The target is a lipocalin-like domain-containing protein from Prevotellaceae.

Target sequence: MVCCSVNAQTATETFNFPKMTDIPTGAWTINQKLDGVSIVRKKSNLTMTFATADGKKAPEYAIDANNKGVDVQAACLLPGNTLTISTEKKNIVSVQFYYLSKSKAAIGKNYQITPEGTYPGEKAYTYIWTGKTQKFELKNLTNKAGIEIHKIVVTYEDAE

The binder is a minibinder of 63 residues.

Starting design: MSVAEKAEELVRLYREGKISKEELEEILSKYANDEVYFFELDGDLVMVLISKDGSVEIDEIPL

Modelled complex:
Amino acid sequence: MVCCSVNAQTATETFNFPKMTDIPTGAWTINQKLDGVSIVRKKSNLTMTFATADGKKAPEYAIDANNKGVDVQAACLLPGNTLTISTEKKNIVSVQFYYLSKSKAAIGKNYQITPEGTYPGEKAYTYIWTGKTQKFELKNLTNKAGIEIHKIVVTYEDAE
Amino acid sequence: MSVAEKAEELVRLYREGKISKEELEEILSKYANDEVYFFELDGDLVMVLISKDGSVEIDEIPL
């Protein structure tokens, strides 16, 4: 009756960086450094954390004024910075990033995703990782360019 | 009219109930230009992403 349907349940969690200025407590401010900053989503059991890691400068909450003349707030990962998404109770099965500029980054050249996954679609301004993990990491491997991310959509399922 | 201006017009018409979401996406999909557009509409930040395969993604983010 219900066994197959129950085991296939997935859900999404969306991180919209433009909205981070409007949260009631812990709102982000433009040019704020994000080193060690986390976003916790209790329903999905997801925690997103930013780190300077191997970089010389911390990740930043920034505005890109060149995006067609409209300012868009984004999380900017500078060279060597990381973004981590972790959970203790779920499996992350997909992570989709939305960038403010067309990315020339290729996996293994300009930034690295851990663990390795499947990359079924490459589109300008967005990148999708698929796989299965409880800890996902994106690292900027460039030596001079920021990656400006304005939205992340995480698909997750219950861990067994 | 630029693609950006057309996208804003179409989203406005959709919000006004003058076209359906399917019609909005069908018109935009024809550009297939692998480009993203941002504009402010009624206090929202709107993103329109038109991929080269013709897929269209629209996101409306309240500010």
């Amino acid at each position: 009756m219900v066994c197959c349907s129950v085991n296939a349940q997935t859900a999404t969690e969306t991180f919209n960086f433009p909205k981070m200025t409007d949260i009631p407590t812990g709102a982000w401010t433009i040019n704020q450094k994000l080193d060690g900053v986390s976003i916790v989503r209790k329903k999905s059991n997801l925690t997103m954390t930013f780190a300077t890691a191997d970089g010389k400068k911390a990740p930043e909450y920034a505005i890109d004024a060149n995006n067609k003349g409209v300012d868009v707030q984004a999380a900017c990962l500078l060279p060597g910075n990381t973004l981590t998404i972790s959970t203790e109770k779920k499996n992350i099965v997909s992570v989709q990033f939305y960038y403010l500029s067309k990315s020339k980054a290729a996996i293994g050249k300009n930034y690295q995703i851990t663990p390795e996954g499947t990359y079924p679609g490459e589109k300008a301004y967005t990148y999708i990782w698929t796989g299965k993990t409880q800890k996902f990491e994106l690292k900027n491997l460039t030596n001079k360019a920021g990656i400006e991310i304005h939205k992340i959509v995480v698909t997750y399922e219950d861990a067994e | 009219m630029s693609v950006a201006e057309k996208a804003e017009e179409l989203v406005r018409l959709y919000r006004e109930g003058k076209i359906s979401k399917e019609e909005l996406e069908e018109i935009l999909s024809k550009y297939a230009n692998d480009e993203v557009y941002f504009f402010e509409l009624d206090g929202d930040l709107v993103m329109v992403l038109i991929s080269k395969d013709g897929s269209v993604e629209i996101d409306e983010i309240p500010l």

Three binder strands face the target. On strand 1, the backbone of binder Asp34 hydrogen-bonds to target Lys102, Glu35 pairs with Lys68, Val36 rests against Tyr125, and Phe38 sits among Asn67, Val70, Val72, Leu100 and His150. On strand 2, Leu45 touches Pro18 and Val72, Met47 meets Tyr98, Leu49 covers Tyr125 and Thr126, and Ser51 lies by Lys123. On strand 3, Glu57 reaches Tyr98 and Lys151, Asp59 pairs with Lys151, and Ile61 lies along Lys19.

Structures and binding effects here are all computed, not measured, and may be mistaken.

## Round 1: D34G

What happens when Asp34, on binder strand 1, gives up its charged side chain and becomes glycine?

The substitution is predicted to be deleterious, so the starting design remains the best design so far. Asp34 holds target Lys102 through its backbone and lies against Ala124; the model places Gly34 too uncertainly to say what replaces this. One likely reason is the loss of a negative charge near a lysine.

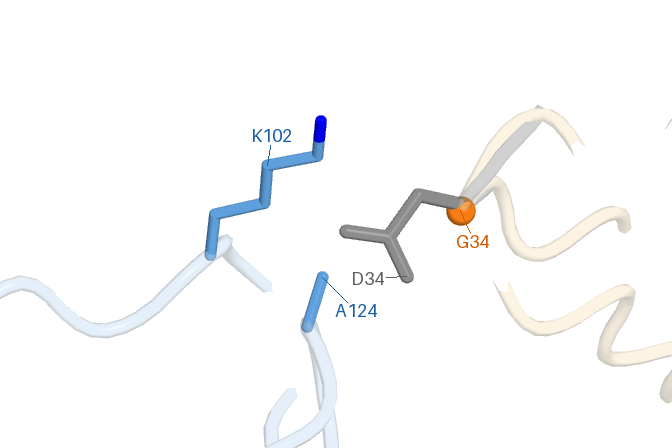
Binder D34G, with the old side chain gray, the new residue orange and target Lys102 and Ala124 blue; the variant is laid onto the earlier design's pose. Each close-up shows one of several predicted models, with close polar atoms joined by dashes; the description keeps to bonds found in a majority of the models.

## Round 2: V36L

Valine and leucine are both hydrophobic, but leucine is larger. What does V36L do in the middle of binder strand 1?

It is a better predicted binder, and V36L is carried forward. Both side chains lie against target Tyr125, while Met47 of the binder loses its contact with Tyr98. The listed contacts therefore don't explain the gain; leucine's extra bulk may simply cover more hydrophobic surface.

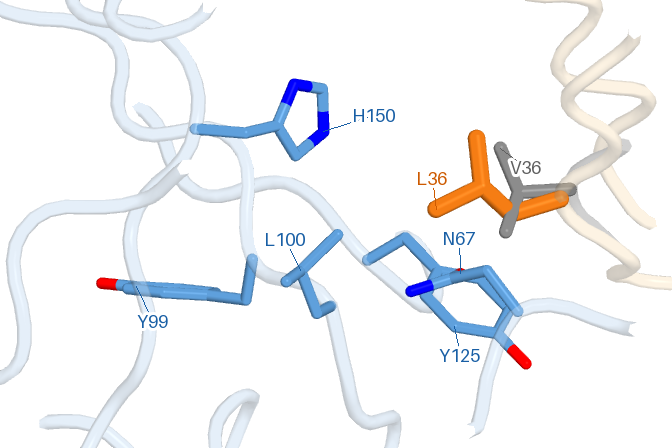
Binder V36L beside target Asn67, Tyr99, Leu100, Tyr125 and His150.

## Round 3: L36V, F39L, M47H

Three substitutions come together: L36V restores the original valine, F39L trades an aromatic ring for a smaller side chain on the same strand, and M47H puts a polar ring on strand 2. How does the set fare?

Predicted affinity falls sharply, and the best design so far is unchanged. Before the change, Leu36 covers target Tyr125, Met47 rests on His150, and Phe39 only grazes Val70. None of the replacements is placed reliably, so the contacts can't show which one does the harm.

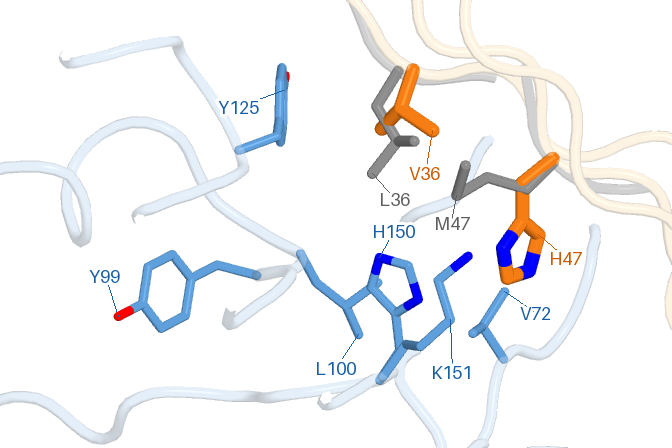
Binder L36V and M47H, laid onto the earlier design's pose, near target Val72, Tyr99, Leu100, Tyr125, His150 and Lys151.

## Round 4: E57I

Glu57 sits on binder strand 3. Can isoleucine, which is hydrophobic and uncharged, take its place?

The substitution is predicted to be strongly harmful, and Glu57 stays. Glutamate hydrogen-bonds to target Tyr98 and also lies against it. Isoleucine settles into no lasting contact with the target. The probable reason is that its side chain cannot form the hydrogen bond.

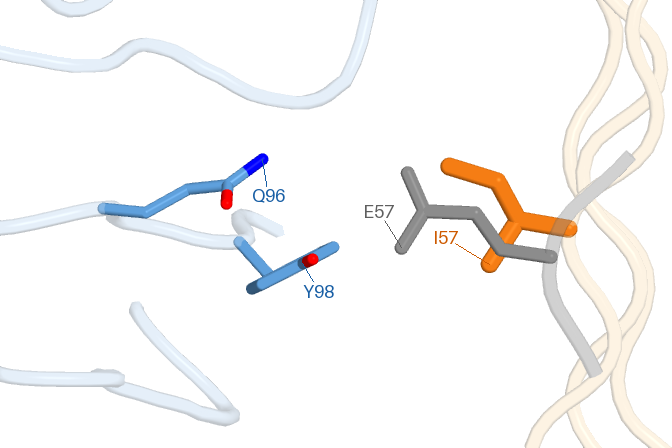
Binder E57I beside target Gln96 and Tyr98.

## Round 5: L45Y, I61E, P62Q

Here L45Y brings a large aromatic side chain to strand 2, while I61E and P62Q make the end of strand 3 more polar. What is the combined effect?

The result is a far poorer predicted binder, so none of the three is kept. Leu45 had rested on target Pro18, and Ile61 on Asn16 and Lys19; Pro62 had merely brushed Lys19. The new side chains have no dependable positions. Losing hydrophobic cover at 45 and 61 may contribute, but the blame can't be divided.

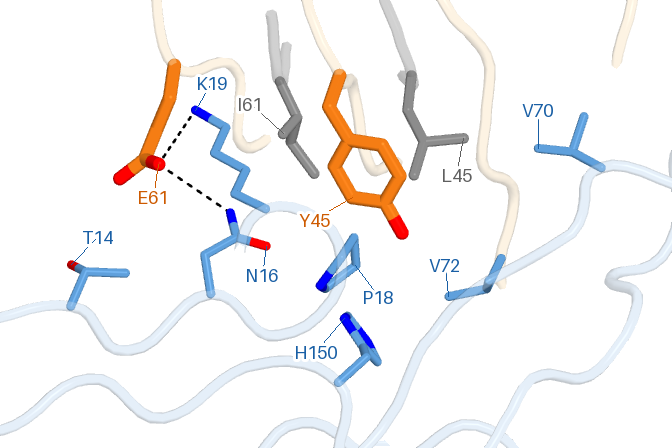
Binder L45Y and I61E near target Thr14, Asn16, Pro18, Lys19, Val70, Val72 and His150.

## Round 6: E35I, L36E, I61L

E35I removes a charge from strand 1, L36E adds one next door, and I61L exchanges one hydrophobic side chain for another on strand 3. Does the rearrangement work?

It is predicted to be severely deleterious; the best design so far stands. Glu35 had formed a salt bridge with target Lys102, Leu36 had covered Tyr125, and Ile61 had lain against Asn16 and Lys19. All three new residues are poorly resolved in the model. Isoleucine certainly cannot form Glu35's salt bridge, though the round doesn't isolate that loss.

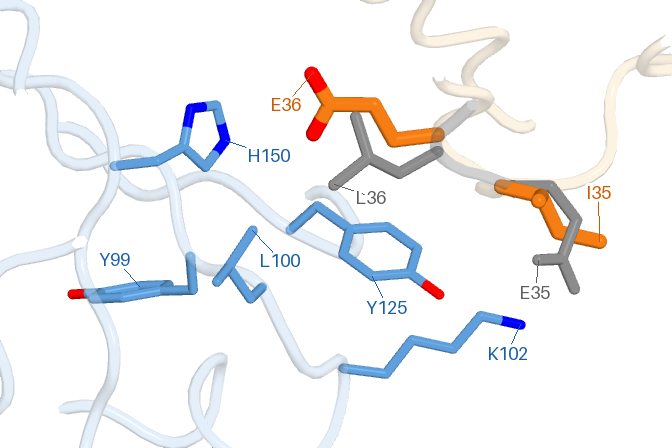
Binder E35I and L36E, laid onto the earlier design's pose, near target Tyr99, Leu100, Lys102, Tyr125 and His150.

## Round 7: D34Y, L36Y, D59L

Two tyrosines enter strand 1 through D34Y and L36Y, and D59L replaces an acid with a hydrophobic residue on strand 3. What follows?

Predicted affinity drops by a large margin, and the set is dropped. The earlier contacts were Asp34's backbone bond to target Lys102, Leu36 against Tyr125, and Asp59's salt bridge with Lys151. The model offers no trustworthy placement for the replacements. Removing two negative charges near lysines is a plausible cause, but not a proven one.

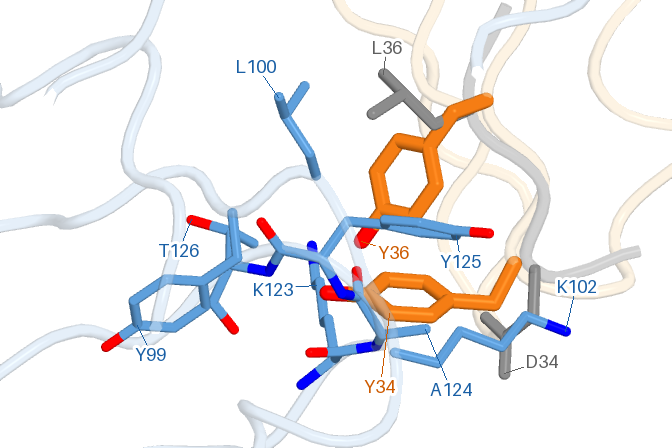
Binder D34Y and L36Y, laid onto the earlier design's pose, near target Tyr99, Leu100, Lys102, Lys123, Ala124, Tyr125 and Thr126.

## Round 8: S51Q

Serine and glutamine are both polar and uncharged, but glutamine is longer. What does the extra length do at position 51 on strand 2?

The substitution is predicted to be beneficial, and Gln51 joins the best design so far. Ser51 only skims target Lys123. Gln51 lies firmly against it, and its side chain hydrogen-bonds to the backbone of Ala124. Binder Ser55 gives up its hydrogen bond to Lys123 in exchange. The longer reach probably accounts for the gain.

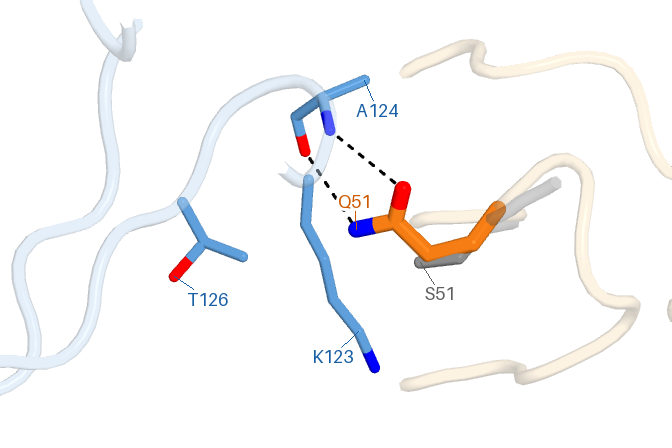
Binder S51Q beside target Lys123, Ala124 and Thr126.

## Round 9: P62E

Near the end of strand 3, proline becomes glutamate. Does a new negative charge matter here?

It is predicted to be neutral, so the best design so far keeps Pro62. Both residues make only glancing contact with target Lys19. Elsewhere, binder Asp59 gains a hydrogen bond to Asn16, with no visible benefit to the prediction. The new charge may simply not engage the lysine closely.

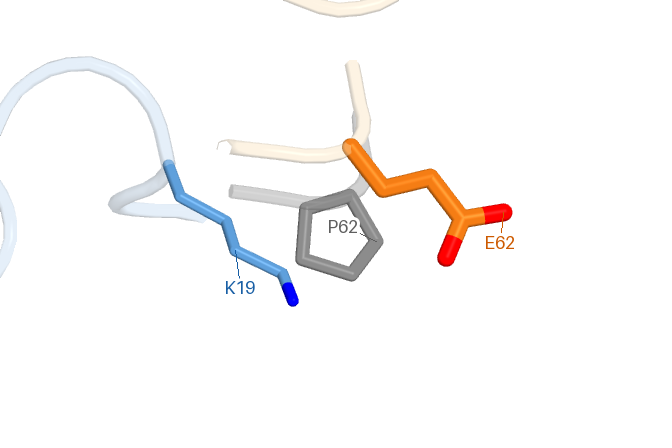
Binder P62E beside target Lys19.

## Round 10: D34S, L36V, M47Y

D34S keeps polarity but loses charge, L36V again shortens a hydrophobic side chain, and M47Y introduces an aromatic ring on strand 2. How do they do as a group?

They make a much poorer predicted binder, and all three are set aside. Asp34 had bonded through its backbone to target Lys102 and touched Ala124; Leu36 had covered Leu100 and Tyr125; Met47 had rested on His150. The new residues can't be located with confidence, so the contacts leave the cause open.

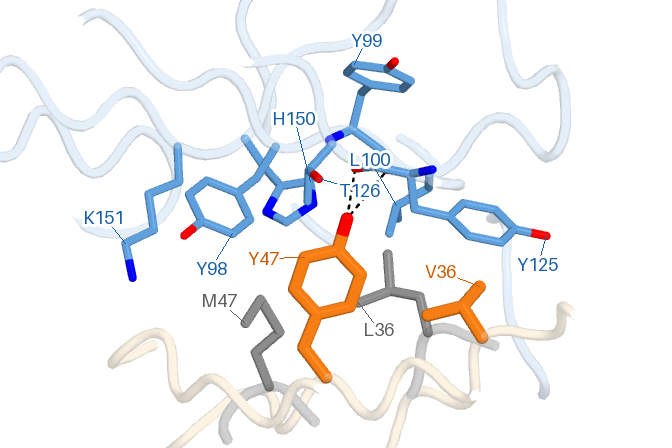
Binder L36V and M47Y near target Tyr98, Tyr99, Leu100, Tyr125, Thr126, His150 and Lys151.

## Round 11: L36V, L45I, Q51S

L36V and Q51S return two positions to their starting residues, while L45I changes the shape of a hydrophobic side chain on strand 2. What is the outcome?

The combination is predicted to be highly harmful, and it is not kept. Val36 still meets target Tyr125 but loses Leu100. Ile45 has only slight contact with Pro18 and its surroundings, and Ser51 loses the hydrogen bond to Ala124. Binder Met47 and Leu49 also let go of His150 and Tyr98, while Ile61 trades Lys19 for Pro18. Smaller or shorter side chains at 36 and 51 may weaken the fit, but the shares are unknown.

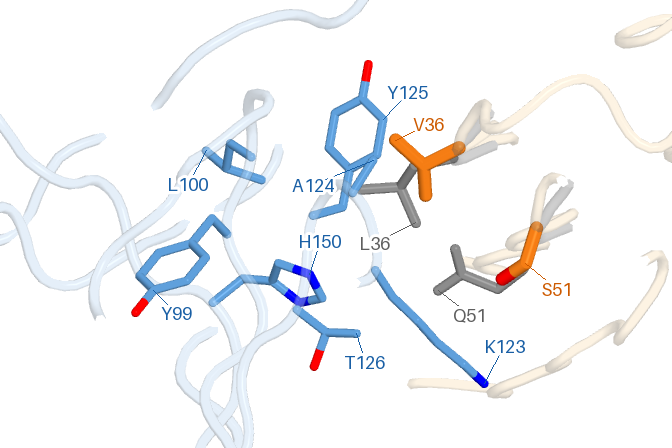
Binder L36V and Q51S near target Tyr99, Leu100, Lys123, Ala124, Tyr125, Thr126 and His150.

## Round 12: D34L

Position 34 is tested alone again, this time with leucine, which is hydrophobic and bulky. Can it replace the acid?

Predicted affinity falls heavily, so Asp34 remains. Leu34 actually touches more of the target, lying on Lys102, Ala124 and Tyr125. Yet the backbone bond to Lys102 is gone, as are binder Glu35's salt bridge with that lysine and Leu49's contact with Tyr98; Ser55 regains a hydrogen bond to Lys123. Losing negative charge beside Lys102 is a likely reason.

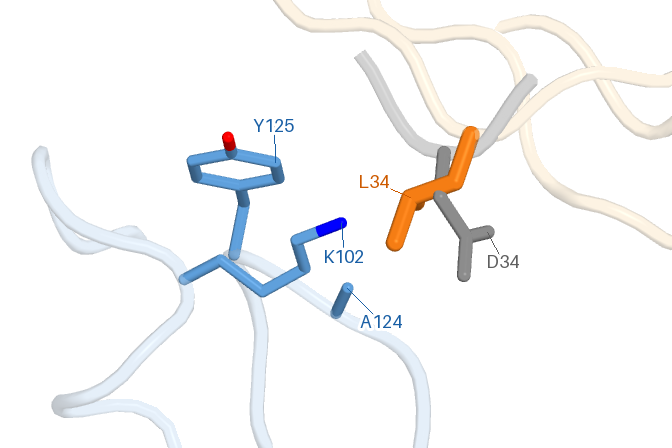
Binder D34L beside target Lys102, Ala124 and Tyr125.

## Round 13: E57D

Aspartate carries the same charge as glutamate on a shorter side chain. Is charge alone enough at position 57?

The substitution is predicted to be strongly deleterious, and Glu57 is retained. Asp57 forms a salt bridge with target Lys151 but gives up both the hydrogen bond and the packing with Tyr98. Binder Leu45 and Met47 gain Val72 and Ile61 gains Pro18, while Phe38 loses His150. The shorter side chain probably can't serve Tyr98 as glutamate does.

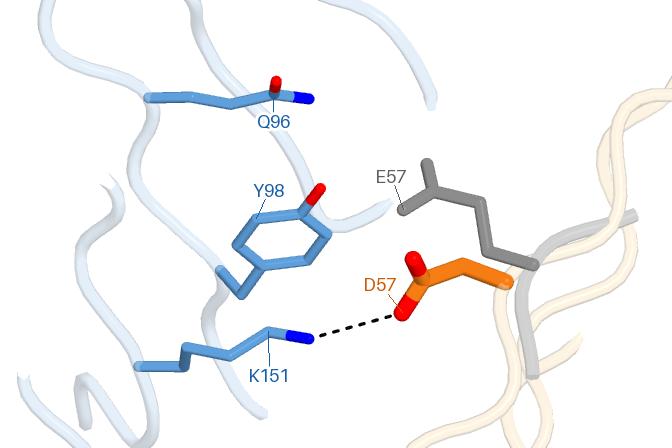
Binder E57D beside target Gln96, Tyr98 and Lys151.

## Round 14: L49F

Leu49 lies on strand 2. Does a larger, aromatic side chain suit the same place?

It is a far poorer predicted binder, so leucine stays. Phe49 keeps target Tyr125 and adds Thr126, but loses Tyr98. Binder Leu36 also parts from Leu100, and Gln51 loses its contacts with Lys123 and Ala124. New contacts from Asp59 to Asn16 and Ile61 to Pro18 don't offset this in the prediction. The bulkier ring may disturb its neighbors.

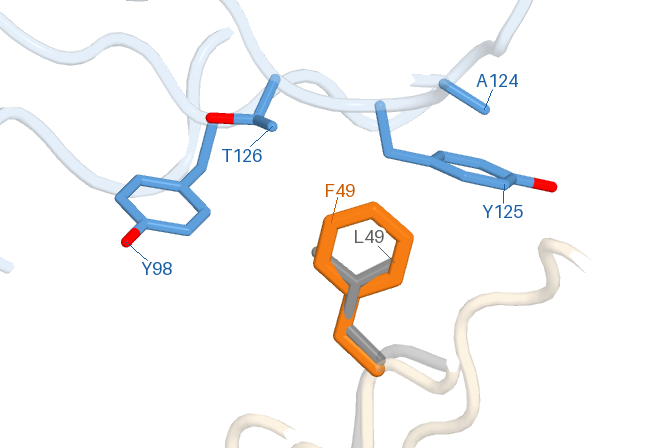
Binder L49F beside target Tyr98, Ala124, Tyr125 and Thr126.

## Round 15: E40K, M47E, I61L

E40K reverses a charge on strand 1, M47E puts an acid on strand 2, and I61L reshapes a hydrophobic side chain on strand 3. What do they do together?

The set is predicted to be helpful, and all three substitutions are carried forward. Glu47 keeps its contact with target His150, adding a hydrogen bond to it and a salt bridge with Lys151. Leu61 holds Asn16 and Lys19 and adds Pro18, while the backbone of binder Pro62 bonds to Lys19. Residue 40 merely grazes Val70 either way, and Leu36 loses Leu100. The acid's attraction to Lys151 is a reasonable explanation, but the credit remains shared.

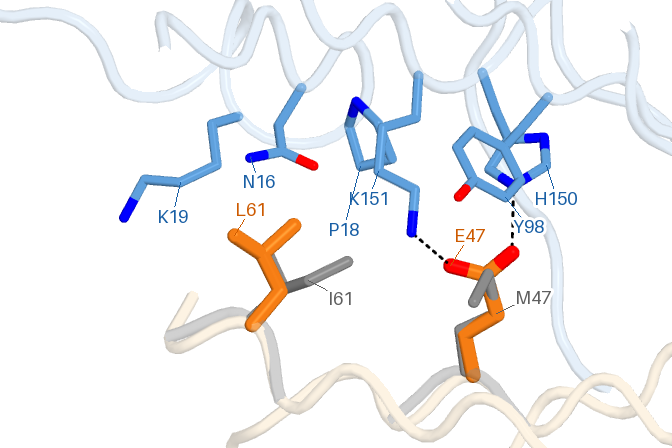
Binder M47E and I61L near target Asn16, Pro18, Lys19, Tyr98, His150 and Lys151.

## Round 16: L45V

Valine is hydrophobic like leucine, but smaller. Does position 45 on strand 2 tolerate the trim?

No: the substitution is predicted to be very harmful, and Leu45 is kept. Leucine rests on target Pro18, whereas valine shifts to Val70. Binder Leu61 loses Asn16, and Pro62 loses its backbone bond to Lys19. Tyr37 gains Lys68 and Asp59 gains Asn16, without rescuing the prediction. Valine is probably too small to keep Pro18 covered.

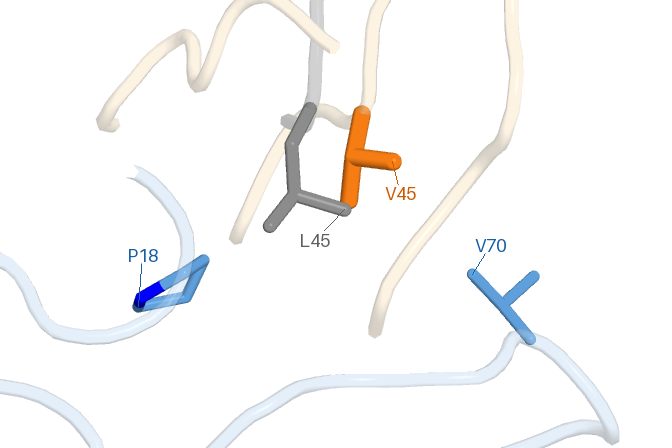
Binder L45V beside target Pro18 and Val70.

## Round 17: F38Y

Tyrosine is phenylalanine with a hydroxyl group. What does that small polar addition do at position 38 on strand 1?

It makes a poorer predicted binder, so Phe38 stays. Phenylalanine touches target Asn67, Val70, Val72, Leu100 and His150; tyrosine keeps only Val72 and Leu100. The polar hydroxyl probably sits poorly in these largely hydrophobic surroundings.

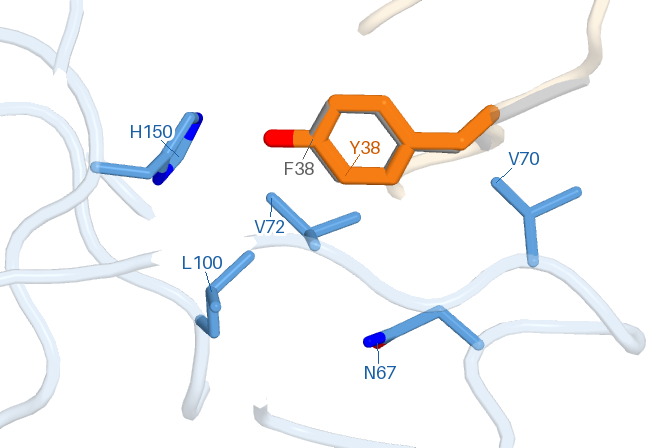
Binder F38Y beside target Asn67, Val70, Val72, Leu100 and His150.

## Round 18: F38L

If position 38 favors a hydrophobic side chain, will leucine do instead of the aromatic ring?

Predicted affinity falls, and the best design so far still carries Phe38. Leu38 has only light contact with target Asn67, Val70, Val72 and Leu100 and none with His150. Binder Glu47 also stops resting on His150. Leucine likely fills less of the space that the ring occupies.

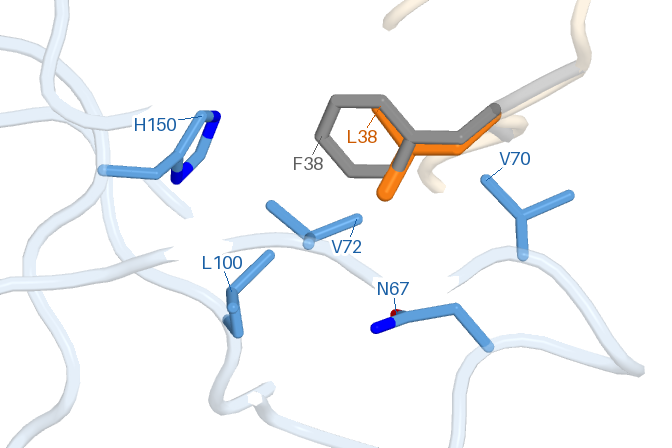
Binder F38L beside target Asn67, Val70, Val72, Leu100 and His150.

## Round 19: D34Y, E57A, L61Q

D34Y swaps an acid for an aromatic residue on strand 1; on strand 3, E57A cuts a side chain short and L61Q makes a hydrophobic one polar. How does the trio fare?

It is predicted to be profoundly deleterious, and it is rejected. Asp34 had touched target Ala124, Glu57 had bonded to and covered Tyr98, and Leu61 had lain on Asn16, Pro18 and Lys19. The replacements have no reliable placement. Alanine cannot make Glu57's side-chain hydrogen bond, but the round doesn't separate the three effects.

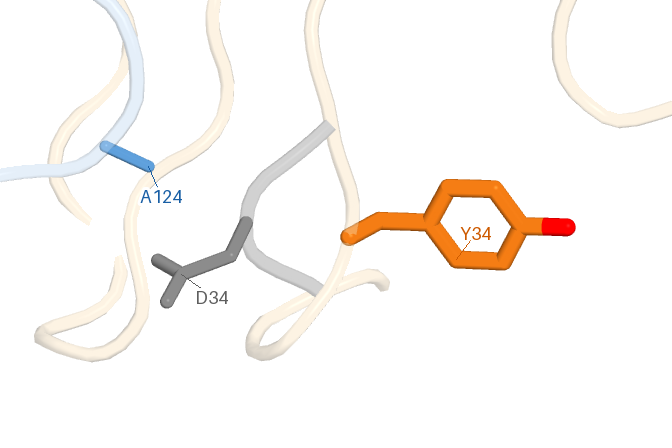
Binder D34Y, laid onto the earlier design's pose, beside target Ala124.

## The best design overall

The design from Round 15 finishes as the best. It combines V36L, E40K, M47E, S51Q and I61L, and is a far better predicted binder than the starting design.

Final design: MSVAEKAEELVRLYREGKISKEELEEILSKYANDELYFFKLDGDLVEVLIQKDGSVEIDELPL

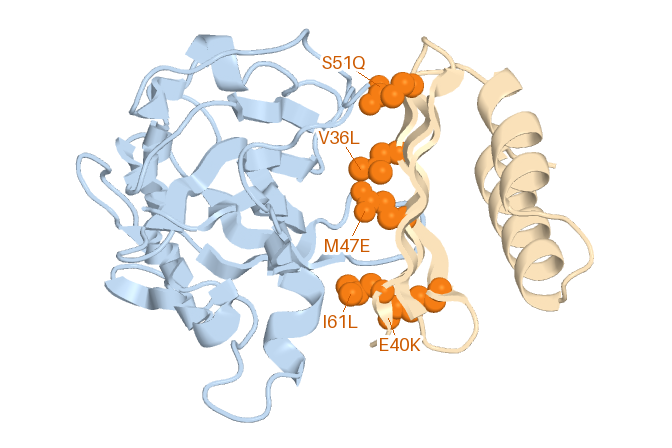
The whole final complex, with the target pale blue, the binder pale orange and the side chains that differ from the start shown as orange spheres.

## What this target wants from a binder

The predictions favor a hydrophobic center ringed by well-placed polar and acidic side chains. Phenylalanine suits position 38, among target Val70, Val72 and Leu100; both tyrosine and leucine do worse there. Leucine is favored at 45, by Pro18, and at 49, by Tyr98 and Tyr125. It also beats valine at 36, against Tyr125.

Around that center, the predictions favor glutamate at 57, where both its charge and its length seem to matter for Tyr98, and aspartate at 34, near Lys102. Glutamine at 51 reaches Lys123 and the backbone of Ala124. Glutamate at 47 suits His150 and Lys151, and leucine at 61 suits Pro18 and Lys19, but those two arrived together with E40K, so their separate worth is unknown. Glu35 and Asp59 pair with lysines, and were replaced only within failing groups. Position 62 seems tolerant of glutamate.

What to avoid, on these predictions, is uncharged replacements at 34, shortening the side chain at 45 or 57, and adding bulk at 49. Extra contact is no guarantee: leucine at 34 touches more of the target and still fares much worse.